Minibinder variants against a GerMN domain-containing protein

The target is a GerMN domain-containing protein from the Terrabacteria group, and the binder is a minibinder of 70 residues.

Target sequence: MKKTMALQLLMLIMVLLTGCSDTKNPEQVDQSGETKIYYIDSKTSEIVSENYSMTSDTTKQQVEELLSMLRQPPKTALYKNALPENVTVKKTSYSEDGRLTIHFDSNYSALTGIQEVLCRATIVKTLCQIKEVEYIEFYVNDQPLIDSNGAVVGLMTADDFIDSIESETNYPVSLYFANKKGDGLIESTANINYNGTGSIEELVIKQLINGPTEIGMYPTIPEGTTLLNVTTKEGICYVDFNEKFLEKIPEITNETAIYSVVNSLMELPKRNISKVQFLINGEVVPTYREGFAFDGYFERNLSLIKSTK

Starting binder sequence: MSEEKIQKLMAGLKEALENDDVLGSLDYMYELMVDGNVNIFEYLDDYTEEEKEIVKKYHQQMFKLRLRKR

Co-folded model of the target and the binder:
Amino acid sequence: MKKTMALQLLMLIMVLLTGCSDTKNPEQVDQSGETKIYYIDSKTSEIVSENYSMTSDTTKQQVEELLSMLRQPPKTALYKNALPENVTVKKTSYSEDGRLTIHFDSNYSALTGIQEVLCRATIVKTLCQIKEVEYIEFYVNDQPLIDSNGAVVGLMTADDFIDSIESETNYPVSLYFANKKGDGLIESTANINYNGTGSIEELVIKQLINGPTEIGMYPTIPEGTTLLNVTTKEGICYVDFNEKFLEKIPEITNETAIYSVVNSLMELPKRNISKVQFLINGEVVPTYREGFAFDGYFERNLSLIKSTK
Amino acid sequence: MSEEKIQKLMAGLKEALENDDVLGSLDYMYELMVDGNVNIFEYLDDYTEEEKEIVKKYHQQMFKLRLRKR
């Protein structure tokens, strides 16, 4: 939608004109107490913060104010500044598309490895709190910041860095459970706790094993079923259950049981799963229940999806 | 990254963990995982269960710094 670009241009024009309008809102409620200055915990090397009440009203002044605060000693004794004392911000510039460019002197180049990443993350997290700052890029001695592989780091946003476990853990997925009749699938949206360890496929299957939490939906996986392994390679998700998966749930059709797993995996965004292969105790077996073929690949089956009623 | 270098860096990581050197541990993990593209979880055979849990904790900490990096 072109309105995002037009909004950014309008905000830049408004910045040029707001020199006259900054005095129009002296009674505006101060919300700067929600601003955080980010630091490093000296013992854990975790990114930590202190609350700060920002006083500046214009984008340029807010950038200068927060950069100054990033150099001030933290109030908390265990916290340390991520930006080294000997690194100088030579200048900043702000462009019409919401991009803030920060120019460091050559001393920035002494930062390497995890220390450079921590420095970069704390600065970006602090400055992206400014409403008009949508993107940040770094220059060192007037050249774009280069990573250890020689590639330009480029534009950064607040979304590039996770600032809490809650932000990481809220990963919405679509799960498919049985309807009352057992011949169709009903979609349920669930939030999966994902912290970067293991695979999202594993978490989805474990939720299917745990069963639904909503009225009118029914489990599709037999009690006692355990997930032994799940791996996605070249668009094929290999799902390995113990033999309990082969046990019959009365009233649930073979198609409903199989496609509960298959459709749920294929709804995962950005995993590019196009086929599912089942294994039992590490082996492909020829039949699931009552002669239902089980040794081939399965693809999504949307014809089984029913409305909630 | 060569197997010889991987083993050297993994030995360094183990020593950093034994010395309670958090920043050093994260530096070794960064060099292995980010610069070297090494799955360090395949190299933990001689690590204790306690050390493996600490490696998992530090991996989560590093993940917060890298989620959107392409």

The structures and the binding effects described here are plausible, but all of them are computed predictions and none has been measured.

The first variant carries the changes V22S and E42D. Its predicted affinity increases over the starting design. Binder V22 sits on helix 2 and packs on target T44. S22 keeps that packing, and its side chain adds an H-bond to the backbone of target K43, with a further H-bond to target S45. Binder E42, in a loop, has no steady contact with the target, whereas D42 packs on target T232, H-bonds to its backbone, makes a backbone H-bond to K233 and forms a salt bridge with R271. The binder also shifts its pose, so the two changes cannot be credited separately. A plausible reading is that a small polar side chain suits the polar stretch K43 to S45 better than valine does. Both changes are carried forward.

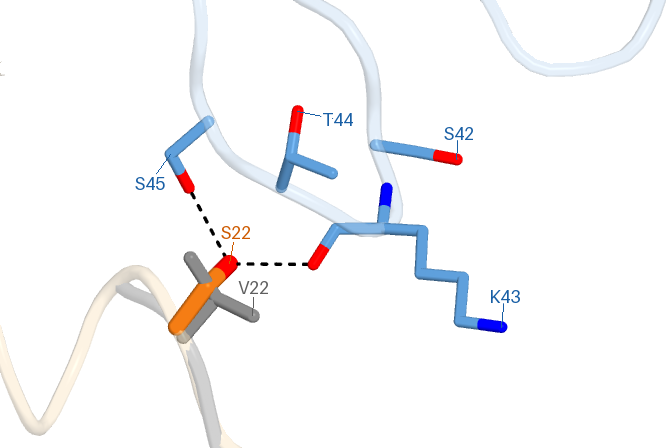
V22S in close-up, with the old side chain gray (old binder laid onto the new pose), the new one orange, and target residues S42, K43, T44 and S45 blue. These views use one predicted model apiece and draw its polar contacts as dashes; the text follows the consensus of the predictions, so the two can differ.

The second variant makes the changes L23N and K56T. It ranks worse than the working design, which stays as it is. Binder L23, on helix 2, packs on target Q115 while its backbone H-bonds to S45. N23 still packs on Q115 and still has an H-bond to S45, so little is visibly lost at this position. On helix 3, K56 packs on target G198 and T56 packs on T197 instead. Elsewhere, D27 loses its packing on I114, and Q60 loses a backbone pairing with G196. Asparagine offers less hydrophobic surface than leucine, which may account for part of the decline, though K56T could contribute too.

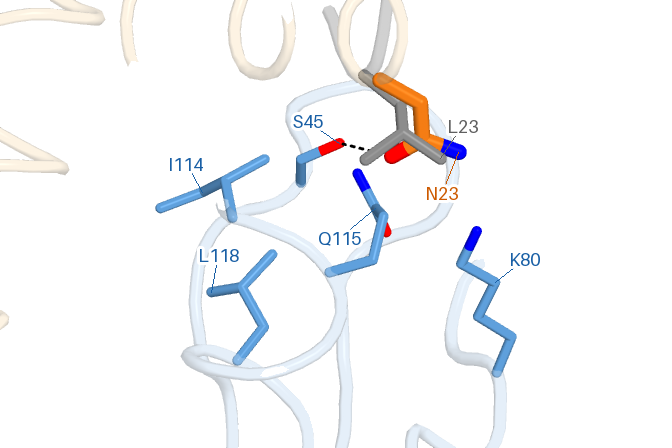
Close-up of L23N with target residues S45, K80, I114, Q115 and L118.

The third variant combines N37Y and K64M, and it is superior to the working design by the score. Binder N37 lies in the loop after helix 2 and has no steady contact; Y37 packs on target K270. Binder K64, on helix 3, pairs backbone to backbone with target I162. M64 keeps that pairing and also packs on D163 and I165. The gain comes despite some losses, including the salt bridge between D42 and R271. Methionine is uncharged and hydrophobic, which probably suits a position beside I165 better than lysine, but Y37 may matter just as much. Both changes join the working design.

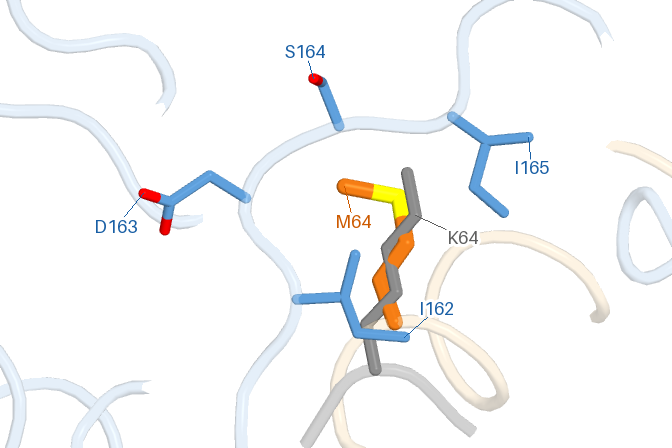
Close-up of K64M with target residues I162, D163, S164 and I165.

The next variant holds L23Y and R66W. It is predicted to destabilize the complex strongly, and neither change is kept. Y23 retains the backbone H-bond to target S45 and packs on both I114 and Q115, so its own contacts look no poorer than those of leucine. Binder R66, in the C-terminal loop, H-bonds to the backbone of target D159 and packs on D160 and I162. W66 leaves all of these and only grazes V117, while neighboring L67 loses its packing on V117. Two bulky aromatic rings may be hard to accommodate here, but the contacts alone do not explain so large a drop.

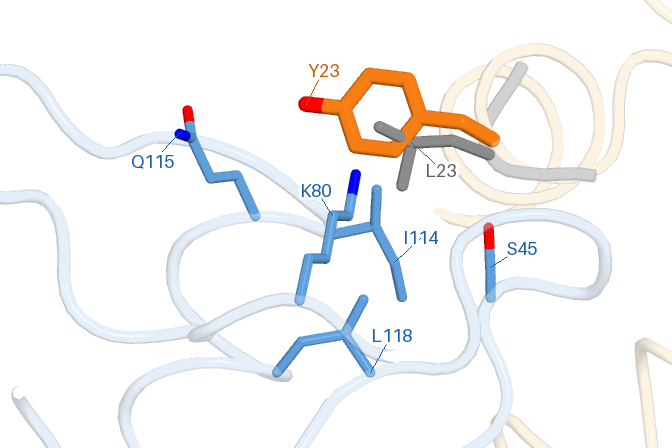
Close-up of L23Y with target residues S45, K80, I114, Q115 and L118.

The following variant brings together L26F and K56Q. Predicted affinity decreases sharply, and the working design is unchanged. In that design, binder L26 packs from helix 2 onto target I114, and K56 packs from helix 3 onto T197. The variant has no reliably predicted binding pose, so the contacts of F26 and Q56 cannot be described. Phenylalanine is larger than leucine and may not fit in the space against I114, although K56Q is present as well.

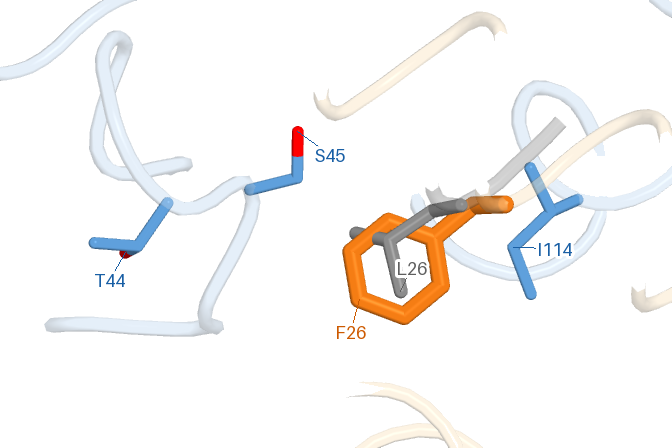
Close-up of L26F with target residues T44, S45 and I114.

The next variant contains L26H, R66L and R70F. It ranks far worse, so all three changes are dropped. H26 still packs on target I114 and reaches S45 too. L66 gives up the contacts of R66 with D159, D160 and I162 and packs on V117. At the C-terminus, R70 makes only slight contact with Y171, and F70 only slight contact with K270. The losses lie mostly elsewhere: D27 no longer H-bonds to the backbone of I114, D35 no longer H-bonds to S148, and M64 loses its backbone pairing with I162. A ring in place of leucine's compact branched side chain may disturb helix 2, but the three changes are not separated.

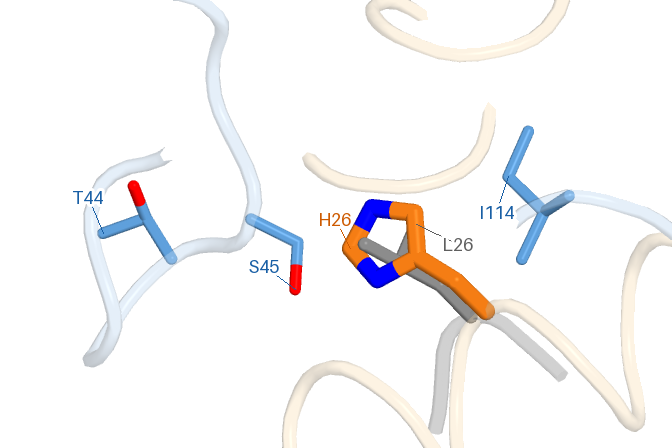
Close-up of L26H with target residues T44, S45 and I114.

The next variant has K8E and R66G. By the score it is level with the working design, which is retained. K8 is on helix 1 and touches nothing on the target, before or after the change. G66 loses the H-bond of R66 to the backbone of D159 and its packing on I162, keeping just a light touch on D160. Since removing the whole side chain makes so little difference, the contacts of R66 seem to be worth little in the prediction.

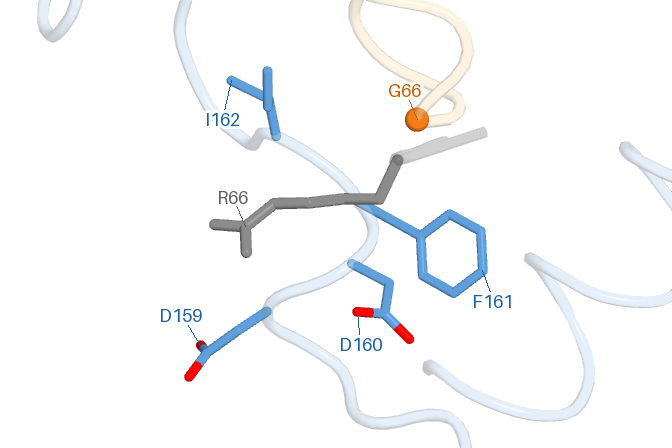
Close-up of R66G with target residues D159, D160, F161 and I162.

The variant after that includes Q60E and R66S. Predicted affinity is essentially unchanged, and the working design stays. Binder Q60, on helix 3, H-bonds through its side chain to the backbone of target N195. E60 loses this bond and packs on I165. S66 is shorter than arginine but still H-bonds to the backbone of D160. Y30 loses its packing on V117. The contacts are exchanged rather than simply lost, which may be why the ranking hardly moves.

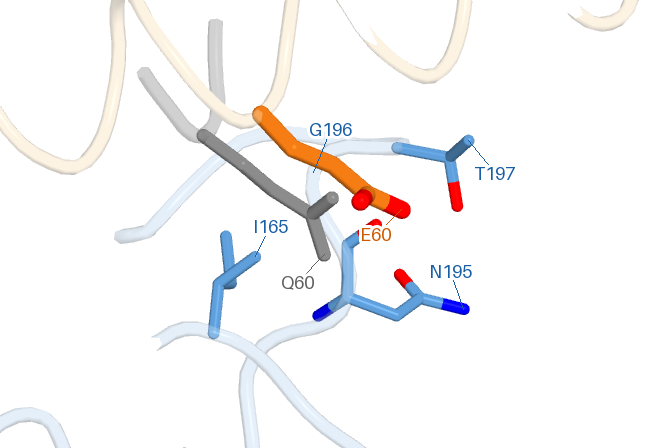
Close-up of Q60E with target residues I165, N195, G196 and T197.

The next variant makes four changes, Y47F, L67V, R68F and K69N. It is predicted to stabilize the complex relative to the working design. Position 47 has no steady target contact with either residue. V67 packs on target V117 just as L67 does. R68 lies close to target R271, which has the same charge, and F68 removes that clash while lightly touching K270. K69 forms a salt bridge with D160; N69 gives it up for slight contacts with Y171 and K270. S22 and R66 gain H-bonds to the backbones of S45 and D160, while D27 loses its contacts with I114. Relief of the repulsion near R271 is one likely contributor, though no single change can be given the credit. All four are carried forward.

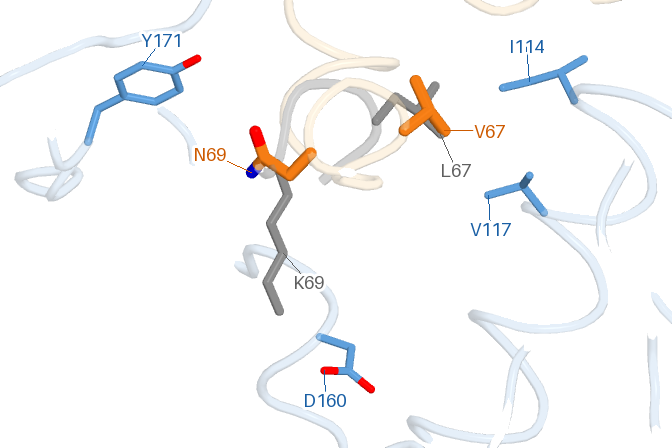
Close-up of L67V and K69N with target residues I114, V117, D160 and Y171.

The next variant comprises Y37T, Q60T and L65Y. It is far inferior to the working design by the score, and the changes are discarded. Y37 packs on target N272, while T37 reaches nothing. Q60 packs on I165, G196 and T197 and H-bonds to the backbone of N195; the shorter T60 only brushes these four residues. L65, on helix 3, packs on I114, V117 and L118. Y65 keeps L118 and gains I47, including an H-bond to its backbone, but leaves I114 and V117. The larger tyrosine probably fits this hydrophobic patch poorly, with the losses at 37 and 60 perhaps adding to the harm.

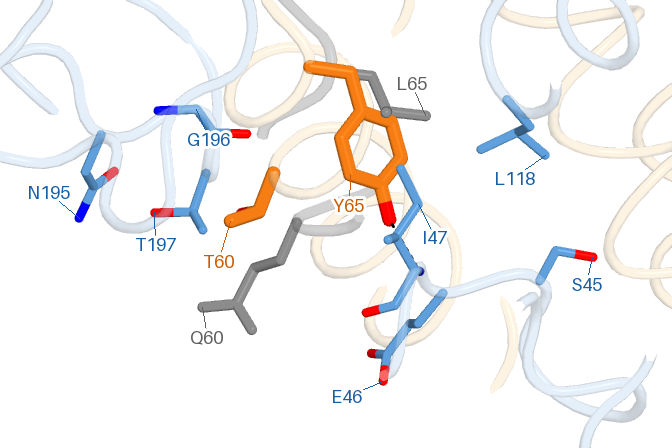
Close-up of L65Y and Q60T with target residues S45, E46, I47, L118, N195, G196 and T197.

The next variant pairs E3N with M62R. It is predicted to destabilize the complex by a wide margin, and the working design remains in place. E3, on helix 1, lies near target E234, a residue of like charge. M62, on helix 3, makes only light contact with I114. No dependable pose is predicted for the variant, so its new contacts are unknown. A charged arginine facing hydrophobic I114 is a likely source of trouble.

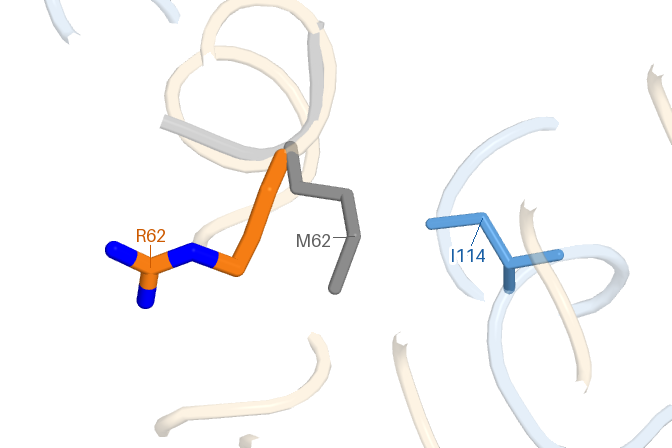
Close-up of M62R, with the variant laid onto the earlier design's pose, and target residue I114.

The next variant carries L26Y, Y30F, K56E and L65V. Its predicted affinity falls steeply, and none of the changes is kept. In the working design, L26 packs on target I114, Y30 packs on G113 and I114, and L65 packs on I114, V117 and L118; K56 only skims G196 and T197. The variant lacks a trustworthy pose, so what replaces these contacts cannot be said. Three of the four positions border I114, and changing them together may weaken the packing there, but the individual effects are unresolved.

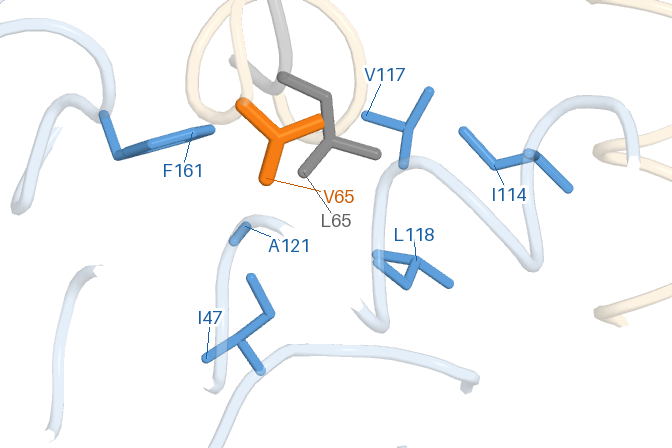
Close-up of L65V with target residues I47, I114, V117, L118, A121 and F161.

The next variant introduces D27I, D42V and L65A. It ranks far worse than the working design, which is kept. D27 touches I114 and Q115 lightly. D42 packs on T231 and K233, its side chain H-bonds to the backbone of T232, and its backbone H-bonds to K233. L65 fills the patch formed by I114, V117 and L118. Again the predicted pose is too uncertain to read. Alanine is much smaller than leucine and would probably leave part of that patch unfilled, while valine at 42 cannot make the side-chain H-bond of aspartate.

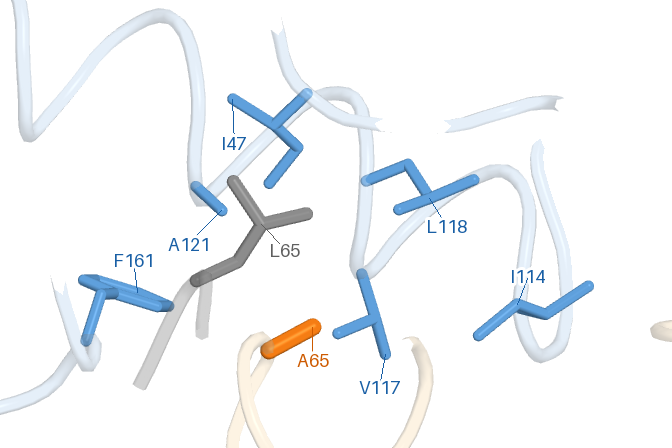
Close-up of L65A with target residues I47, I114, V117, L118, A121 and F161.

The next variant features E18D, D35V and R66G. It ranks better than the working design. Position 18, on helix 1, has no steady contact before or after. D35, at the end of helix 2, H-bonds to target S148; V35 only touches S148 and N149. G66 gives up the H-bonds of R66 to the backbones of D159 and D160, and its packing on I162. In exchange, V34 makes a backbone H-bond to N149, Y30 packs on S148, and D27 packs on I114. These new contacts may compensate for those lost, but which change brings the benefit is unclear. All three enter the working design.

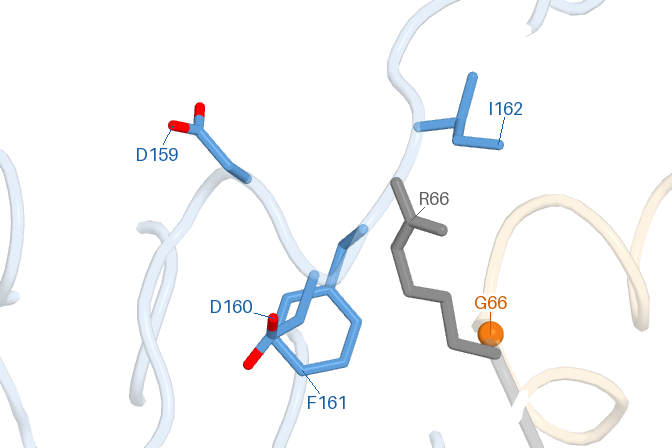
Close-up of R66G with target residues D159, D160, F161 and I162.

The next variant has T48S and M62L. It scores about the same as the working design, which is not replaced. Position 48 is away from the target with either residue. L62 packs on I114, where M62 barely reaches it, and D27 regains an H-bond to the backbone of I114. These contacts look fuller, yet they bring no predicted advantage, and the structures do not show why.

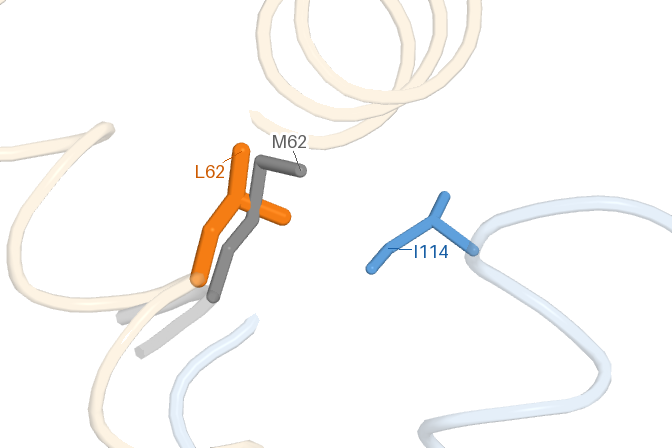
Close-up of M62L with target residue I114.

The next variant unites D42L, Y43E, F63I and L65I. It is predicted to destabilize the complex severely, and the working design stands. The pose shifts. D42 packs on T231, but L42 just touches K206; Y43 packs on K233, but E43 contacts nothing. F63 packs on I162, T169, Y194, N195 and G196, while I63 keeps only N195 from this set and adds I165. I65 gains A121 but loses I114. The smaller, non-aromatic side chain at 63 covers less of the target, a probable part of the loss.

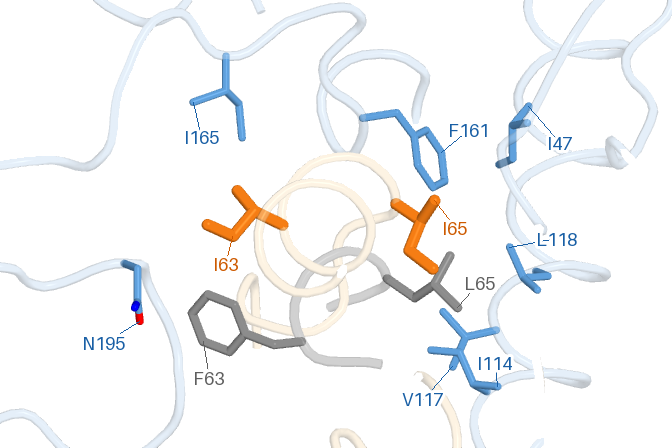
Close-up of L65I and F63I with target residues I47, I114, V117, L118, F161, I165 and N195.

The next variant contains K5E and E51Q. Predicted affinity stays about level, and the working design is left alone. Neither position has a steady target contact before or after the change. Small differences appear elsewhere: Q60 gains an H-bond to the backbone of N195, while Y43 and R70 lose their packing on K233 and K270. The distance of both positions from the target probably explains the weak effect.

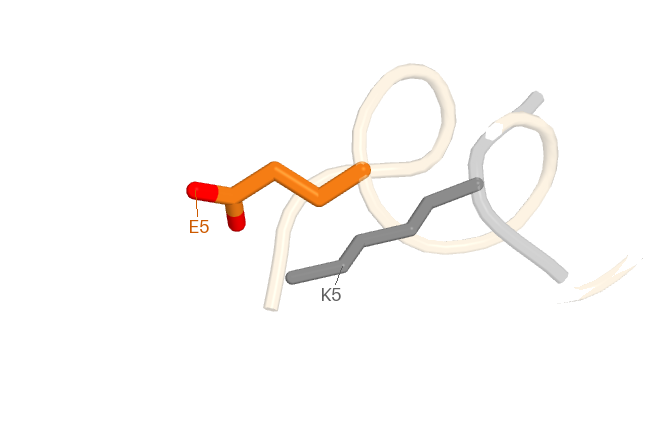
Close-up of K5E, with no target residue close enough to be drawn.

The best design overall is the one that took in E18D, D35V and R66G on top of the earlier accepted changes. It ranks far better than the starting design, and its interface is predicted with confidence.

Final binder sequence: MSEEKIQKLMAGLKEALDNDDSLGSLDYMYELMVVGYVNIFDYLDDFTEEEKEIVKKYHQQMFMLGVFNR

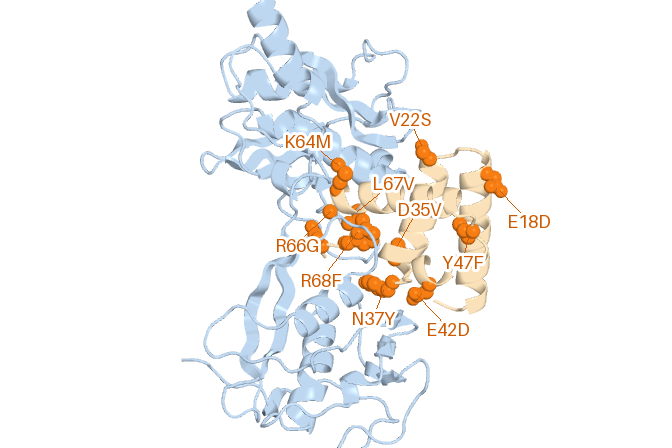
The whole final complex, with the target pale blue, the binder pale orange, and the side chains that differ from the start shown as orange spheres.

The predictions favor a binder that keeps a hydrophobic core against target I47, I114, V117 and L118. Leucine at 65 is the consistent choice: tyrosine, valine, alanine and isoleucine all occur in variants that fall far behind, though always beside other changes. Leucine at 26 is similar, since phenylalanine, histidine and tyrosine all appear in large losses. At 23, leucine is also favored over asparagine and tyrosine, with the same caution.

Around this core, the target appears to want polar groups along K43 to S45, where S22 fits well, and an aromatic ring at 63 to cover I162, T169, Y194, N195 and G196. Methionine at 64 suits the edge near I165, and tyrosine at 37 can pack near K270. Aspartate at 42 looks useful beside T231 to K233, as valine and leucine there appear only in poor variants. At 60, glutamine and glutamate perform alike, while threonine occurs in a large loss.

Position 66 needs no long side chain: glycine and serine are tolerated, while tryptophan and leucine appear only in failing combinations. Position 62 accepts methionine or leucine, but arginine there is best avoided. It also seems wise not to place positive charge near R271, or to spend changes on positions 5 and 51, which lie away from the target.